Engineer: The target is an archaeal DinB-like domain-containing protein.

Target sequence: MSAKAKTLKEYAEYHFSSLEEALKGLDEDEANYKPTDESNSIEWIVNHLCRISNTALPRIIKGDPDYKPIGWPDDYKEKHYSLDRYMSDLEAGKKTVLDLMGKLTDAQLEEEISLWGGTKKRKVGLFAYLGELVHHKGQIAYIRGTVKRFKAKDPNFLNTC

Starting binder: MIDVEKLVKKLIDFVKLFFDEVDEEFVYFVIKLAVSYYYEKYDDEEKLPDFIKEVKELIEKLK

Predicted structure:
């Protein structure tokens, strides 16, 4: 396996694993909590990450802008799914992404693909969307840390559901 | 206790594995990684704009 492609796959493996750790023990009340009315909940973030892992990343790796999993809903981003569904979708997307990345070469990283209404090197798209995993994992950890500290001060915080 | 200079140096080295030029795209990628680290260490966004300014300045210094 080429050195740059191998490094990028290991980066993806680490950050998928880190994301899964950040989501451990999440319940529906916490998932729907918004730090402010204008903030995204963890539920919204996970919906977004499921779309990234199941469509955006595989599309870039394959060079196929129309790819989606069999049975993937066209209205996924407008829906509110259960945590069990999100965890299942995230696991499936992770497996697909890592399997596809295992076949990439350094030359393919430099190859131009159709992306964002124009043309970009595959590595640009991969780095951008893998960066979304890293960024949103940080946001999830932040929200959960905030909830944990509020619950330490008030055991009934988010206990109204 | 973030050592921001040490963090930025490591992130620059990582992004340089893939991108040769320190252009707008490069800077964006380094900032995005640094912001992820910020969110893991802090539970408010009050200092985030100042942190981003510091990261940008360090990229120019260390590039």
């Amino acid at each position: 396996m080429s050195a740059k492609a191998k490094t990028l796959k290991e980066y993806a493996e680490y950050h998928f694993s880190s994301l899964e750790e950040a989501l451990k023990g999440l319940d529906e009340d916490e998932a729907n909590y918004k730090p402010t009315d204008e903030s995204n909940s963890i539920e919204w973030i996970v919906n977004h990450l499921c779309r990234i892992s199941n469509t955006a990343l595989p599309r870039i790796i394959k060079g196929d802008p129309d790819y989606k999993p069999i049975g993937w809903p066209d209205d996924y981003k407008e829906k509110h799914y259960s945590l069990d569904r999100y965890m299942s979708d995230l696991e499936a997307g992770k497996k697909t992404v890592l399997d596809l990345m295992g076949k990439l070469t350094d030359a393919q990283l430099e190859e131009e693909i159709s992306l964002w209404g124009g043309t970009k090197k595959r590595k640009v798209g991969l780095f951008a969307y893998l960066g979304e995993l890293v960024h949103h994992k940080g946001q999830i950890a932040y929200i959960r840390g905030t909830v944990k500290r509020f619950k330490a001060k008030d055991p009934n915080f988010l206990n109204t559901c | 206790m973030i050592d921001v200079e040490k963090l930025v140096k490591k992130l620059i080295d990582f992004v340089k594995l893939f991108f040769d030029e320190v252009d707008e795209e490069f800077v964006y990628f380094v900032i995005k990684l640094a912001v992820s680290y910020y969110y893991e260490k802090y539970d408010d966004e009050e200092k985030l704009p100042d942190f981003i300014k510091e990261v940008k300045e360090l990229i120019e210094k260390l590039k």

Analyst: All structures and binding effects discussed here are predicted by computation, not measured in a laboratory.

Engineer: Rate Lys32Gln, in the binder's second helix, as positive, negative, or null for affinity.

Analyst: Null, most likely, by prediction. Lys32 lies against the target's Glu132 and His135 and forms a salt bridge with the glutamate. Neutral glutamine trades these for contact with the target's Gly131, so the bridge seems dispensable. The starting binder remains the working design.

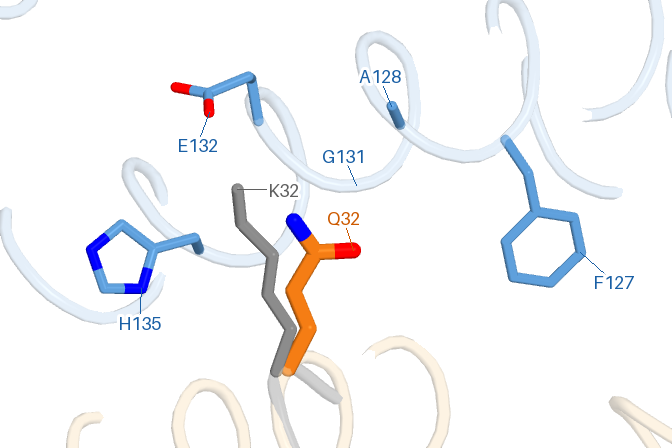
Lys32Gln near the target's Gly131, Glu132 and His135, with the old side chain gray, the new one orange and target residues blue. Dashes in these pictures mark polar contacts in a single prediction; the text follows the consensus of the predictions, so the two can differ.

Engineer: Does Phe19Met, in the loop after the first helix, make the binder–target association less stable?

Analyst: Yes, it is predicted to become less stable. Phe19 rests on the target's Lys123, Val124 and Phe127, whereas the methionine design cannot be placed reliably. A flexible chain may be a poor substitute for a broad, rigid ring. Phe19 stays.

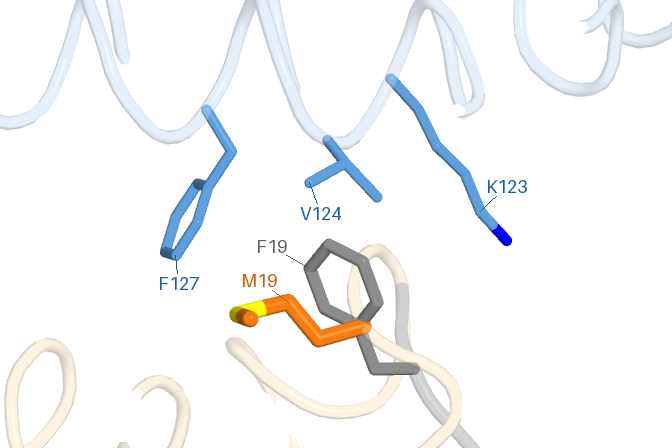
Phe19Met beside the target's Lys123, Val124 and Phe127.

Engineer: Is Leu33Gln, in the second helix, harmful or helpful to the complex?

Analyst: Very helpful, in the prediction. Leucine only leans on the target's Val134. Glutamine keeps that contact and hydrogen-bonds to the target's Tyr11, suggesting that this spot rewards a polar tip. Elsewhere, the binder's Leu17 gains a backbone hydrogen bond to the target's Lys4, although its Glu25 loses a salt bridge to Lys120. This becomes the working design.

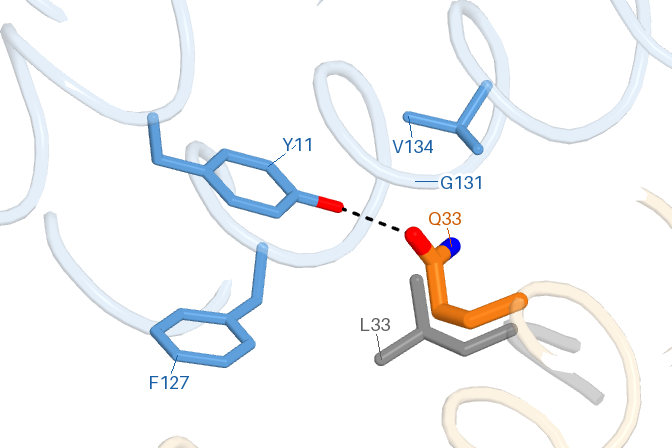
Leu33Gln with the target's Tyr11 and Val134.

Engineer: How do Val15Ile, Lys32Gln, Val35Thr and Asp43Glu together rate for affinity?

Analyst: Positive, according to the prediction. Gln32 replaces its salt bridge with hydrogen bonds to the target's Ala128 backbone, Glu132 and, through its own backbone, His135. Thr35 adds a hydroxyl that bonds to His135, where valine had no steady contact. The longer Glu43, in the loop after the second helix, keeps the salt bridge to the target's Arg149 and also lies against it. Ile15, like valine, only grazes the target's Phe127. No single replacement can take the credit, and all four enter the working design.

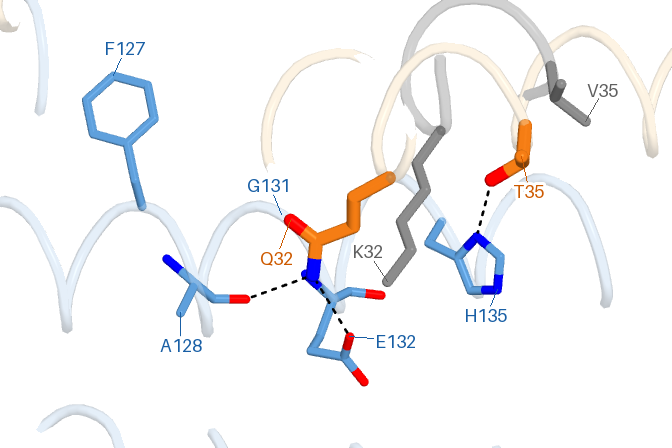
Lys32Gln and Val35Thr near the target's Ala128, Gly131, Glu132 and His135.

Engineer: Do Glu25Gln, Tyr28Glu, Glu40Ile and Glu43Met weaken the association?

Analyst: Yes, the predicted weakening is large. The binder's Glu25, Glu40 and Glu43 pair with the target's Lys120, Lys137 and Arg149, respectively, and their neutral replacements lose those salt bridges. Ile40 still touches Lys137, Met43 meets the target's Gly145, and Glu28 loses tyrosine's faint contact with its Glu132. Lost charge pairing is a plausible cause, though the effects cannot be separated. None is kept.

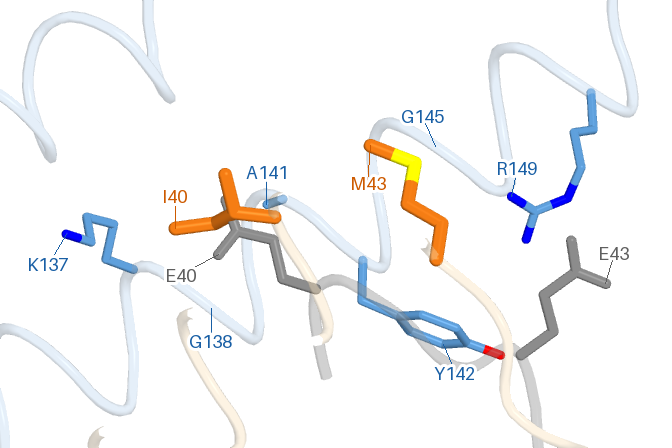
Glu40Ile and Glu43Met near the target's Lys137, Gly145 and Arg149.

Engineer: Would Glu40Asp alone, in the second helix, harm or help?

Analyst: It is predicted to do great harm. Aspartate still forms the salt bridge with the target's Lys137, but the binder's Ser36 loses its hydrogen bond to the target's Gly138 backbone. A shorter acid may need the helix to shift, though the contacts hardly explain so large a loss. Glu40 stays.

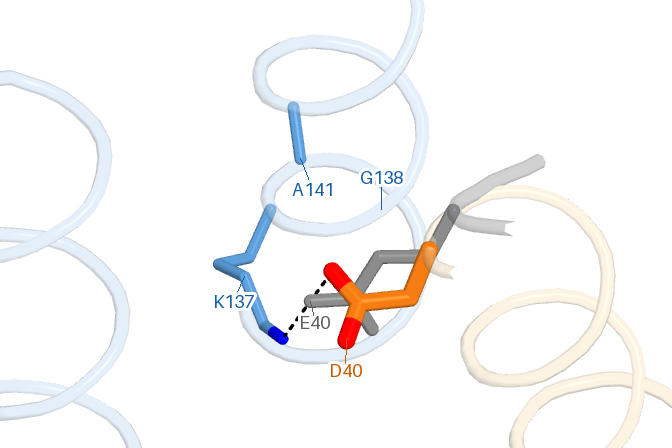
Glu40Asp beside the target's Lys137, Gly138 and Ala141.

Engineer: Is Phe19Gly positive, negative, or null for affinity?

Analyst: Strongly negative, as modelled. Glycine removes the ring that covers the target's Lys123, Val124 and Phe127, and no dependable binding arrangement emerges. It probably both empties a hydrophobic site and loosens the loop. The working design keeps Phe19.

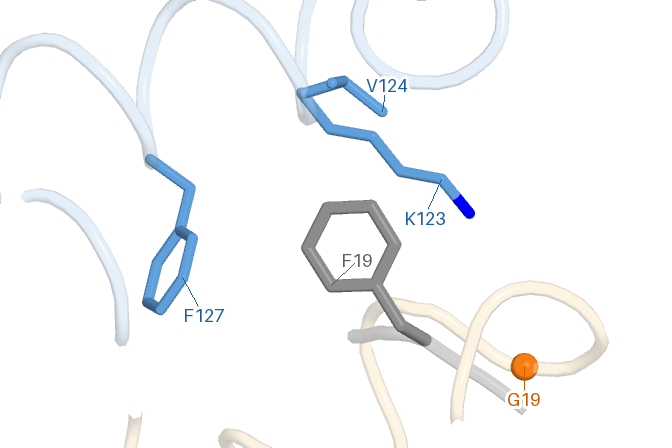
Phe19Gly with the target's Lys123, Val124 and Phe127.

Engineer: Is the association less stable with Phe14Met, Ile15Glu, Phe19Met and Tyr42Met?

Analyst: Yes, far less stable in the prediction. Phe14, in the first helix, normally meets the target's Tyr11 and Phe127, and Phe19 also covers Phe127. Ile15 and Tyr42 only brush the target's Phe127 and Tyr142, respectively. The new design's position is too uncertain to assign contacts, but removing rings and adding a charge near a hydrophobic patch could explain the loss. It is set aside.

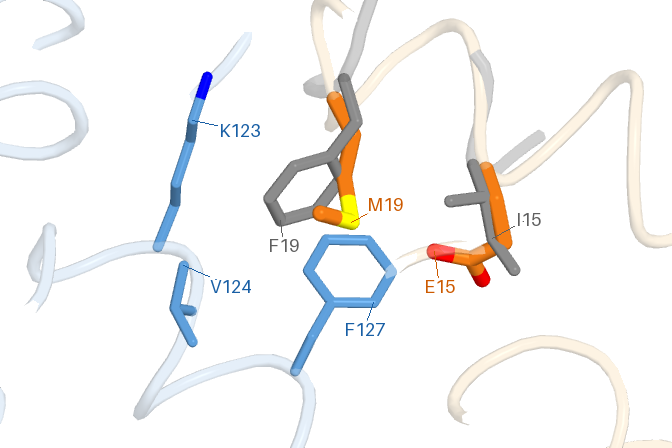
Phe19Met and Ile15Glu, laid onto the earlier design's pose, near the target's Lys123, Val124 and Phe127.

Engineer: Is Phe29Tyr, in the second helix, harmful or helpful?

Analyst: Very harmful, by prediction. Phenylalanine sits against the target's Val124, Phe127 and Ala128, while tyrosine retains only Phe127. The binder's Gln32 and Thr35 also lose their hydrogen bonds to the target's Ala128 and His135, respectively. The added hydroxyl may not fit this snug, nonpolar site, disturbing the helix further along. Phe29 stays.

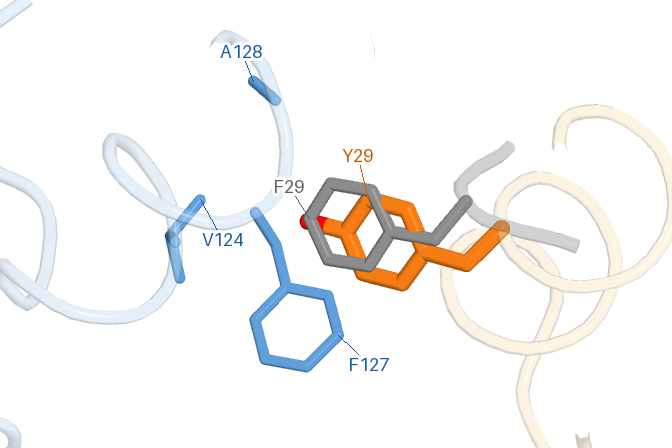
Phe29Tyr against the target's Val124, Phe127 and Ala128.

Engineer: How would you rate Ser36Gly, also in the second helix, for affinity?

Analyst: Positive, in the prediction. Serine hydrogen-bonds to the target's backbone at Val134 and Gly138, while glycine only skims those residues and His135. However, the binder's Ile15, Gln32 and Tyr37 now settle against the target's Phe127, His135 and Val134, respectively. Removing the side chain may let the surfaces fit more closely, outweighing the lost bonds. Gly36 joins the working design.

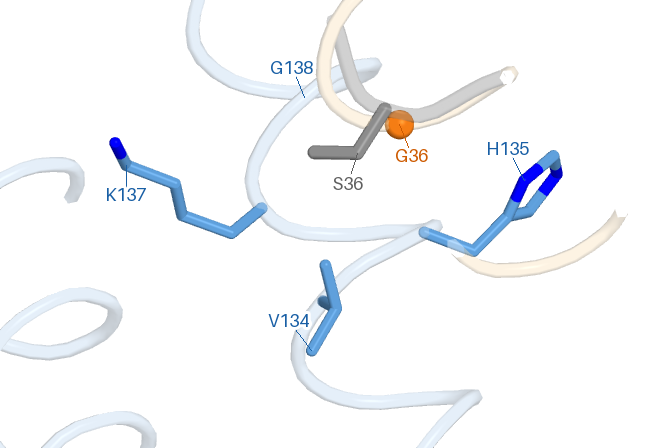
Ser36Gly facing the target's Val134, His135 and Gly138.

Engineer: Does Tyr37Asp, next door, destabilize the association?

Analyst: Yes, the computed loss is large. Tyrosine lies on the target's Val134, which aspartate scarcely reaches, and the binder's Ile15 loses its contact with the target's Phe127. A short, charged side chain is presumably poor cover for a nonpolar valine. Tyr37 stays.

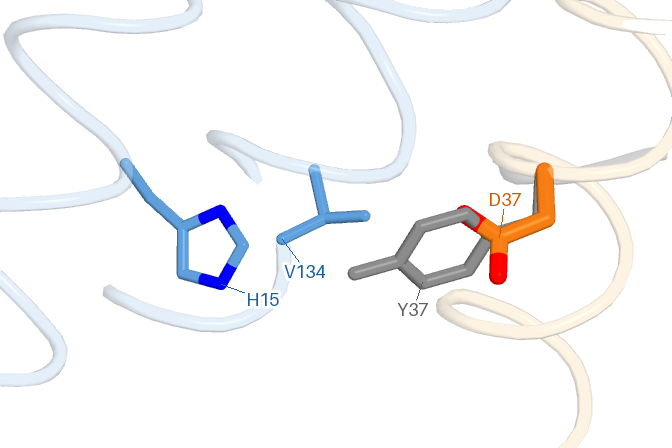
Tyr37Asp near the target's His15 and Val134.

Engineer: Does Phe29Ser harm or help the complex?

Analyst: It is expected to harm it. Serine loses the ring's contacts with the target's Val124 and Ala128 and only grazes Phe127. Taken with the tyrosine design, this suggests a site that needs filling with a nonpolar group of the right size. Phe29 is retained.

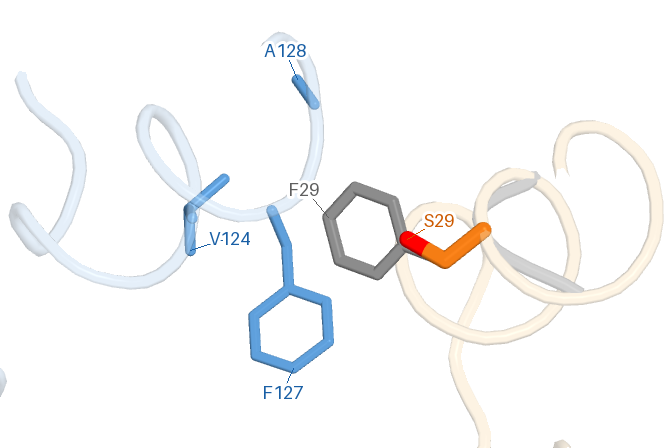
Phe29Ser with the target's Val124, Phe127 and Ala128.

Engineer: Rate Gln33Leu, Thr35Val, Tyr37Glu and Glu43Asp together for affinity.

Analyst: Negative, as predicted here. Leu33 and Val35 touch the target's Val134 and His135, but cannot make the hydrogen bonds to Tyr11 and His135. Glu37 loses tyrosine's contact with Val134, and Asp43 stays against the target's Arg149 without a salt bridge. The earlier gain from Leu33Gln suggests that reversing it contributes, though any of these could matter. The working design is unchanged.

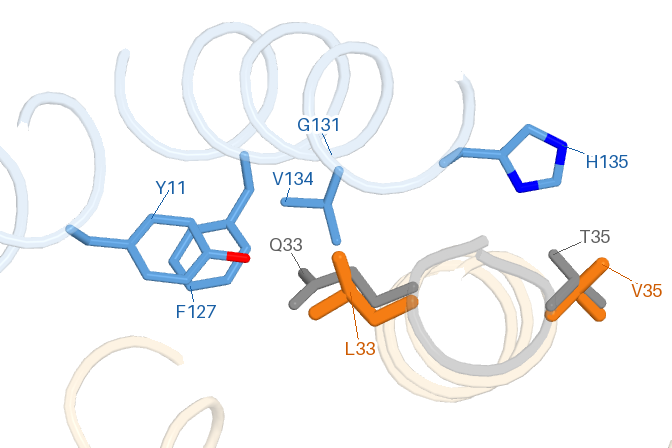
Gln33Leu and Thr35Val near the target's Tyr11, Val134 and His135.

Engineer: Does Tyr28Phe, in the second helix, make the association less stable?

Analyst: No, predicted stability is about the same. Tyrosine makes only glancing contact with the target's Glu132, and phenylalanine has no steady partner. The hydroxyl seems to contribute little at this edge of the interface. The working design keeps Tyr28.

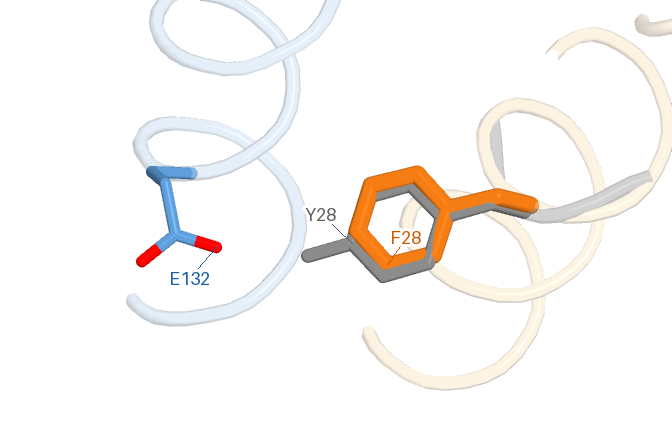
Tyr28Phe beside the target's Glu132.

Engineer: Are Phe18Gln, Phe19Leu, Gln33Glu and Glu45Asp harmful or helpful?

Analyst: Very harmful, in the prediction. Phe18, in the first helix, nestles among the target's Lys4, Thr7, Leu8, Leu109 and Phe127, with its backbone bonded to Lys123. This design removes that ring and Phe19's, puts a charge on the partner of the target's Tyr11, and shortens Glu45, which only brushes its Tyr142. No reliable placement results. Losing the rings is a likely but unisolated cause, and nothing carries forward.

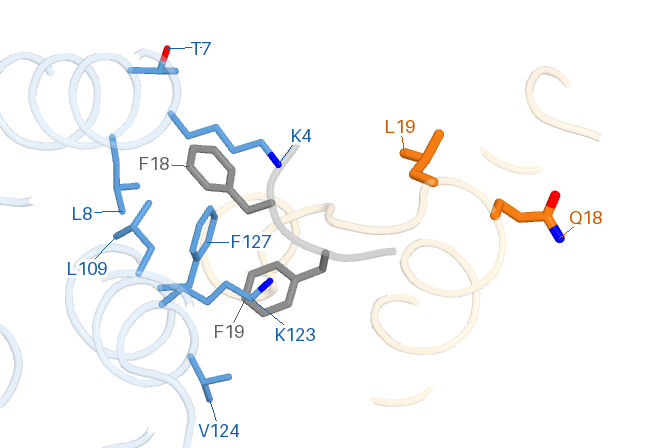
Phe18Gln and Phe19Leu, laid onto the earlier design's pose, near the target's Lys4, Leu8, Leu109, Val124 and Phe127.

Engineer: Are Phe29Tyr, Gln33Asn, Tyr37Met and Glu43Phe positive, negative, or null for affinity?

Analyst: Strongly negative, as computed. Tyr29 again keeps only the target's Phe127, and the binder's Gln32 loses its hydrogen bonds. Asn33 still bonds to the target's Tyr11 but no longer touches Val134, which Met37 continues to cover. Phe43 exchanges the salt bridge to the target's Arg149 for contact with Tyr142. Phe29Tyr is very damaging alone in the earlier prediction, so the others' effects are unclear. None is adopted.

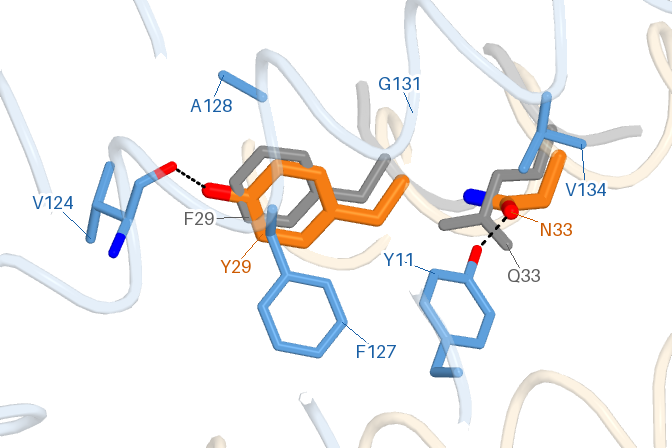
Gln33Asn and Phe29Tyr near the target's Tyr11, Val124, Phe127, Ala128 and Val134.

Engineer: Does Gly36Glu make the association less stable?

Analyst: Yes, much less stable, as modelled. Where glycine skims the surface, glutamate presses on the target's Val134 and forms a salt bridge with Lys137. Meanwhile, the binder's Phe29 loses the target's Val124 and Ala128, and Ile15 loses Phe127. Since even serine fares worse than glycine, bulk here probably wedges the surfaces apart despite the new charge pair. Gly36 stays.

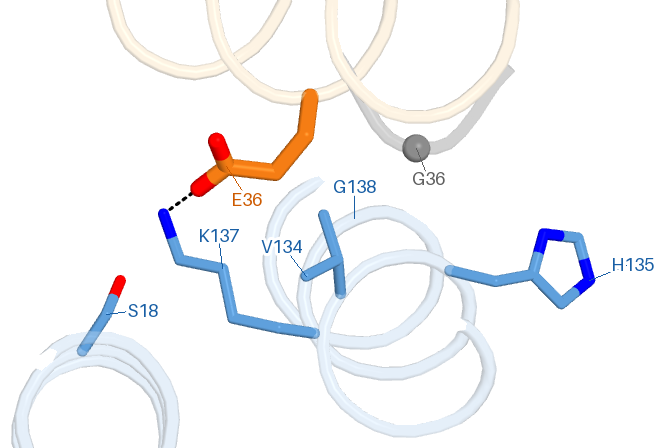
Gly36Glu facing the target's Val134, His135, Lys137 and Gly138.

Engineer: Is Phe14Gly harmful or helpful?

Analyst: Harmful, by prediction. The ring touches the target's Tyr11 and Phe127, while glycine has no lasting contact. The binder's Gln32 also stops resting on the target's His135. Lost aromatic packing is the likely reason, and glycine may loosen the first helix too. Phe14 stays.

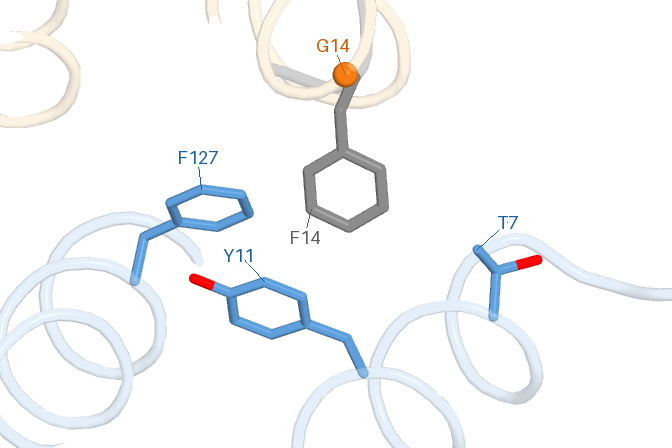
Phe14Gly near the target's Thr7, Tyr11 and Phe127.

Engineer: Rate Leu17Gly, Phe18Asn, Glu40Lys and Glu45Lys together for affinity.

Analyst: Strongly negative, in the prediction. In the working design, Leu17's backbone bonds to the target's Lys4, Phe18 fills the site by Leu8 and Leu109, Glu40 pairs with Lys137, and Glu45, in the binder's third helix, grazes Tyr142. The new design cannot be positioned with confidence. Small, polar asparagine probably leaves Phe18's site unfilled, and Lys40 could repel Lys137, but their shares are unknown. It is not kept.

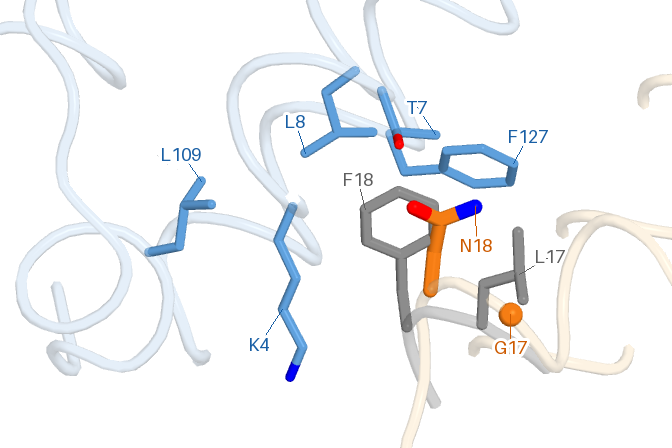
Phe18Asn and Leu17Gly near the target's Lys4, Thr7, Leu8, Leu109 and Phe127.

Engineer: Which design comes out best overall?

Analyst: The one carrying Val15Ile, Lys32Gln, Leu33Gln, Val35Thr, Ser36Gly and Asp43Glu. It is predicted to bind far better than the starting binder, and its interface is modelled with confidence.

Final sequence: MIDVEKLVKKLIDFIKLFFDEVDEEFVYFVIQQATGYYYEKYEDEEKLPDFIKEVKELIEKLK

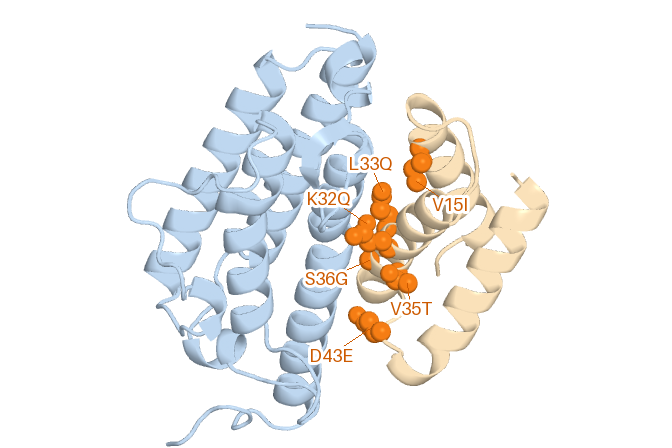
The whole final complex, with the target pale blue, the binder pale orange and side chains that differ from the start as orange spheres.

Engineer: What does this target want from a binder?

Analyst: The predictions favor phenylalanines at binder positions 14, 18, 19 and 29, clustered around the target's Phe127. Single replacements support 14, 19 and 29, while the case for 18 rests on its contacts and on combined changes.

Along the second helix, they favor glutamine at 33 to reach the target's Tyr11, glycine at 36 where room seems scarce, and tyrosine at 37 over the target's Val134. The binder's Gln32 and Thr35 supply hydrogen bonds around the target's His135, though their individual benefit is unproven. Its Tyr39 lies along His135, Gly138, Gln139 and Tyr142, but is never varied. Glutamates at 25, 40 and 43 meet the target's Lys120, Lys137 and Arg149, and at 40 length appears to matter as well as charge.

The predictions argue against shrinking the phenylalanines, adding a hydroxyl at 29, placing aspartate at 37 or 40, stripping the acidic partners together, or adding bulk at 36, even when it brings a salt bridge.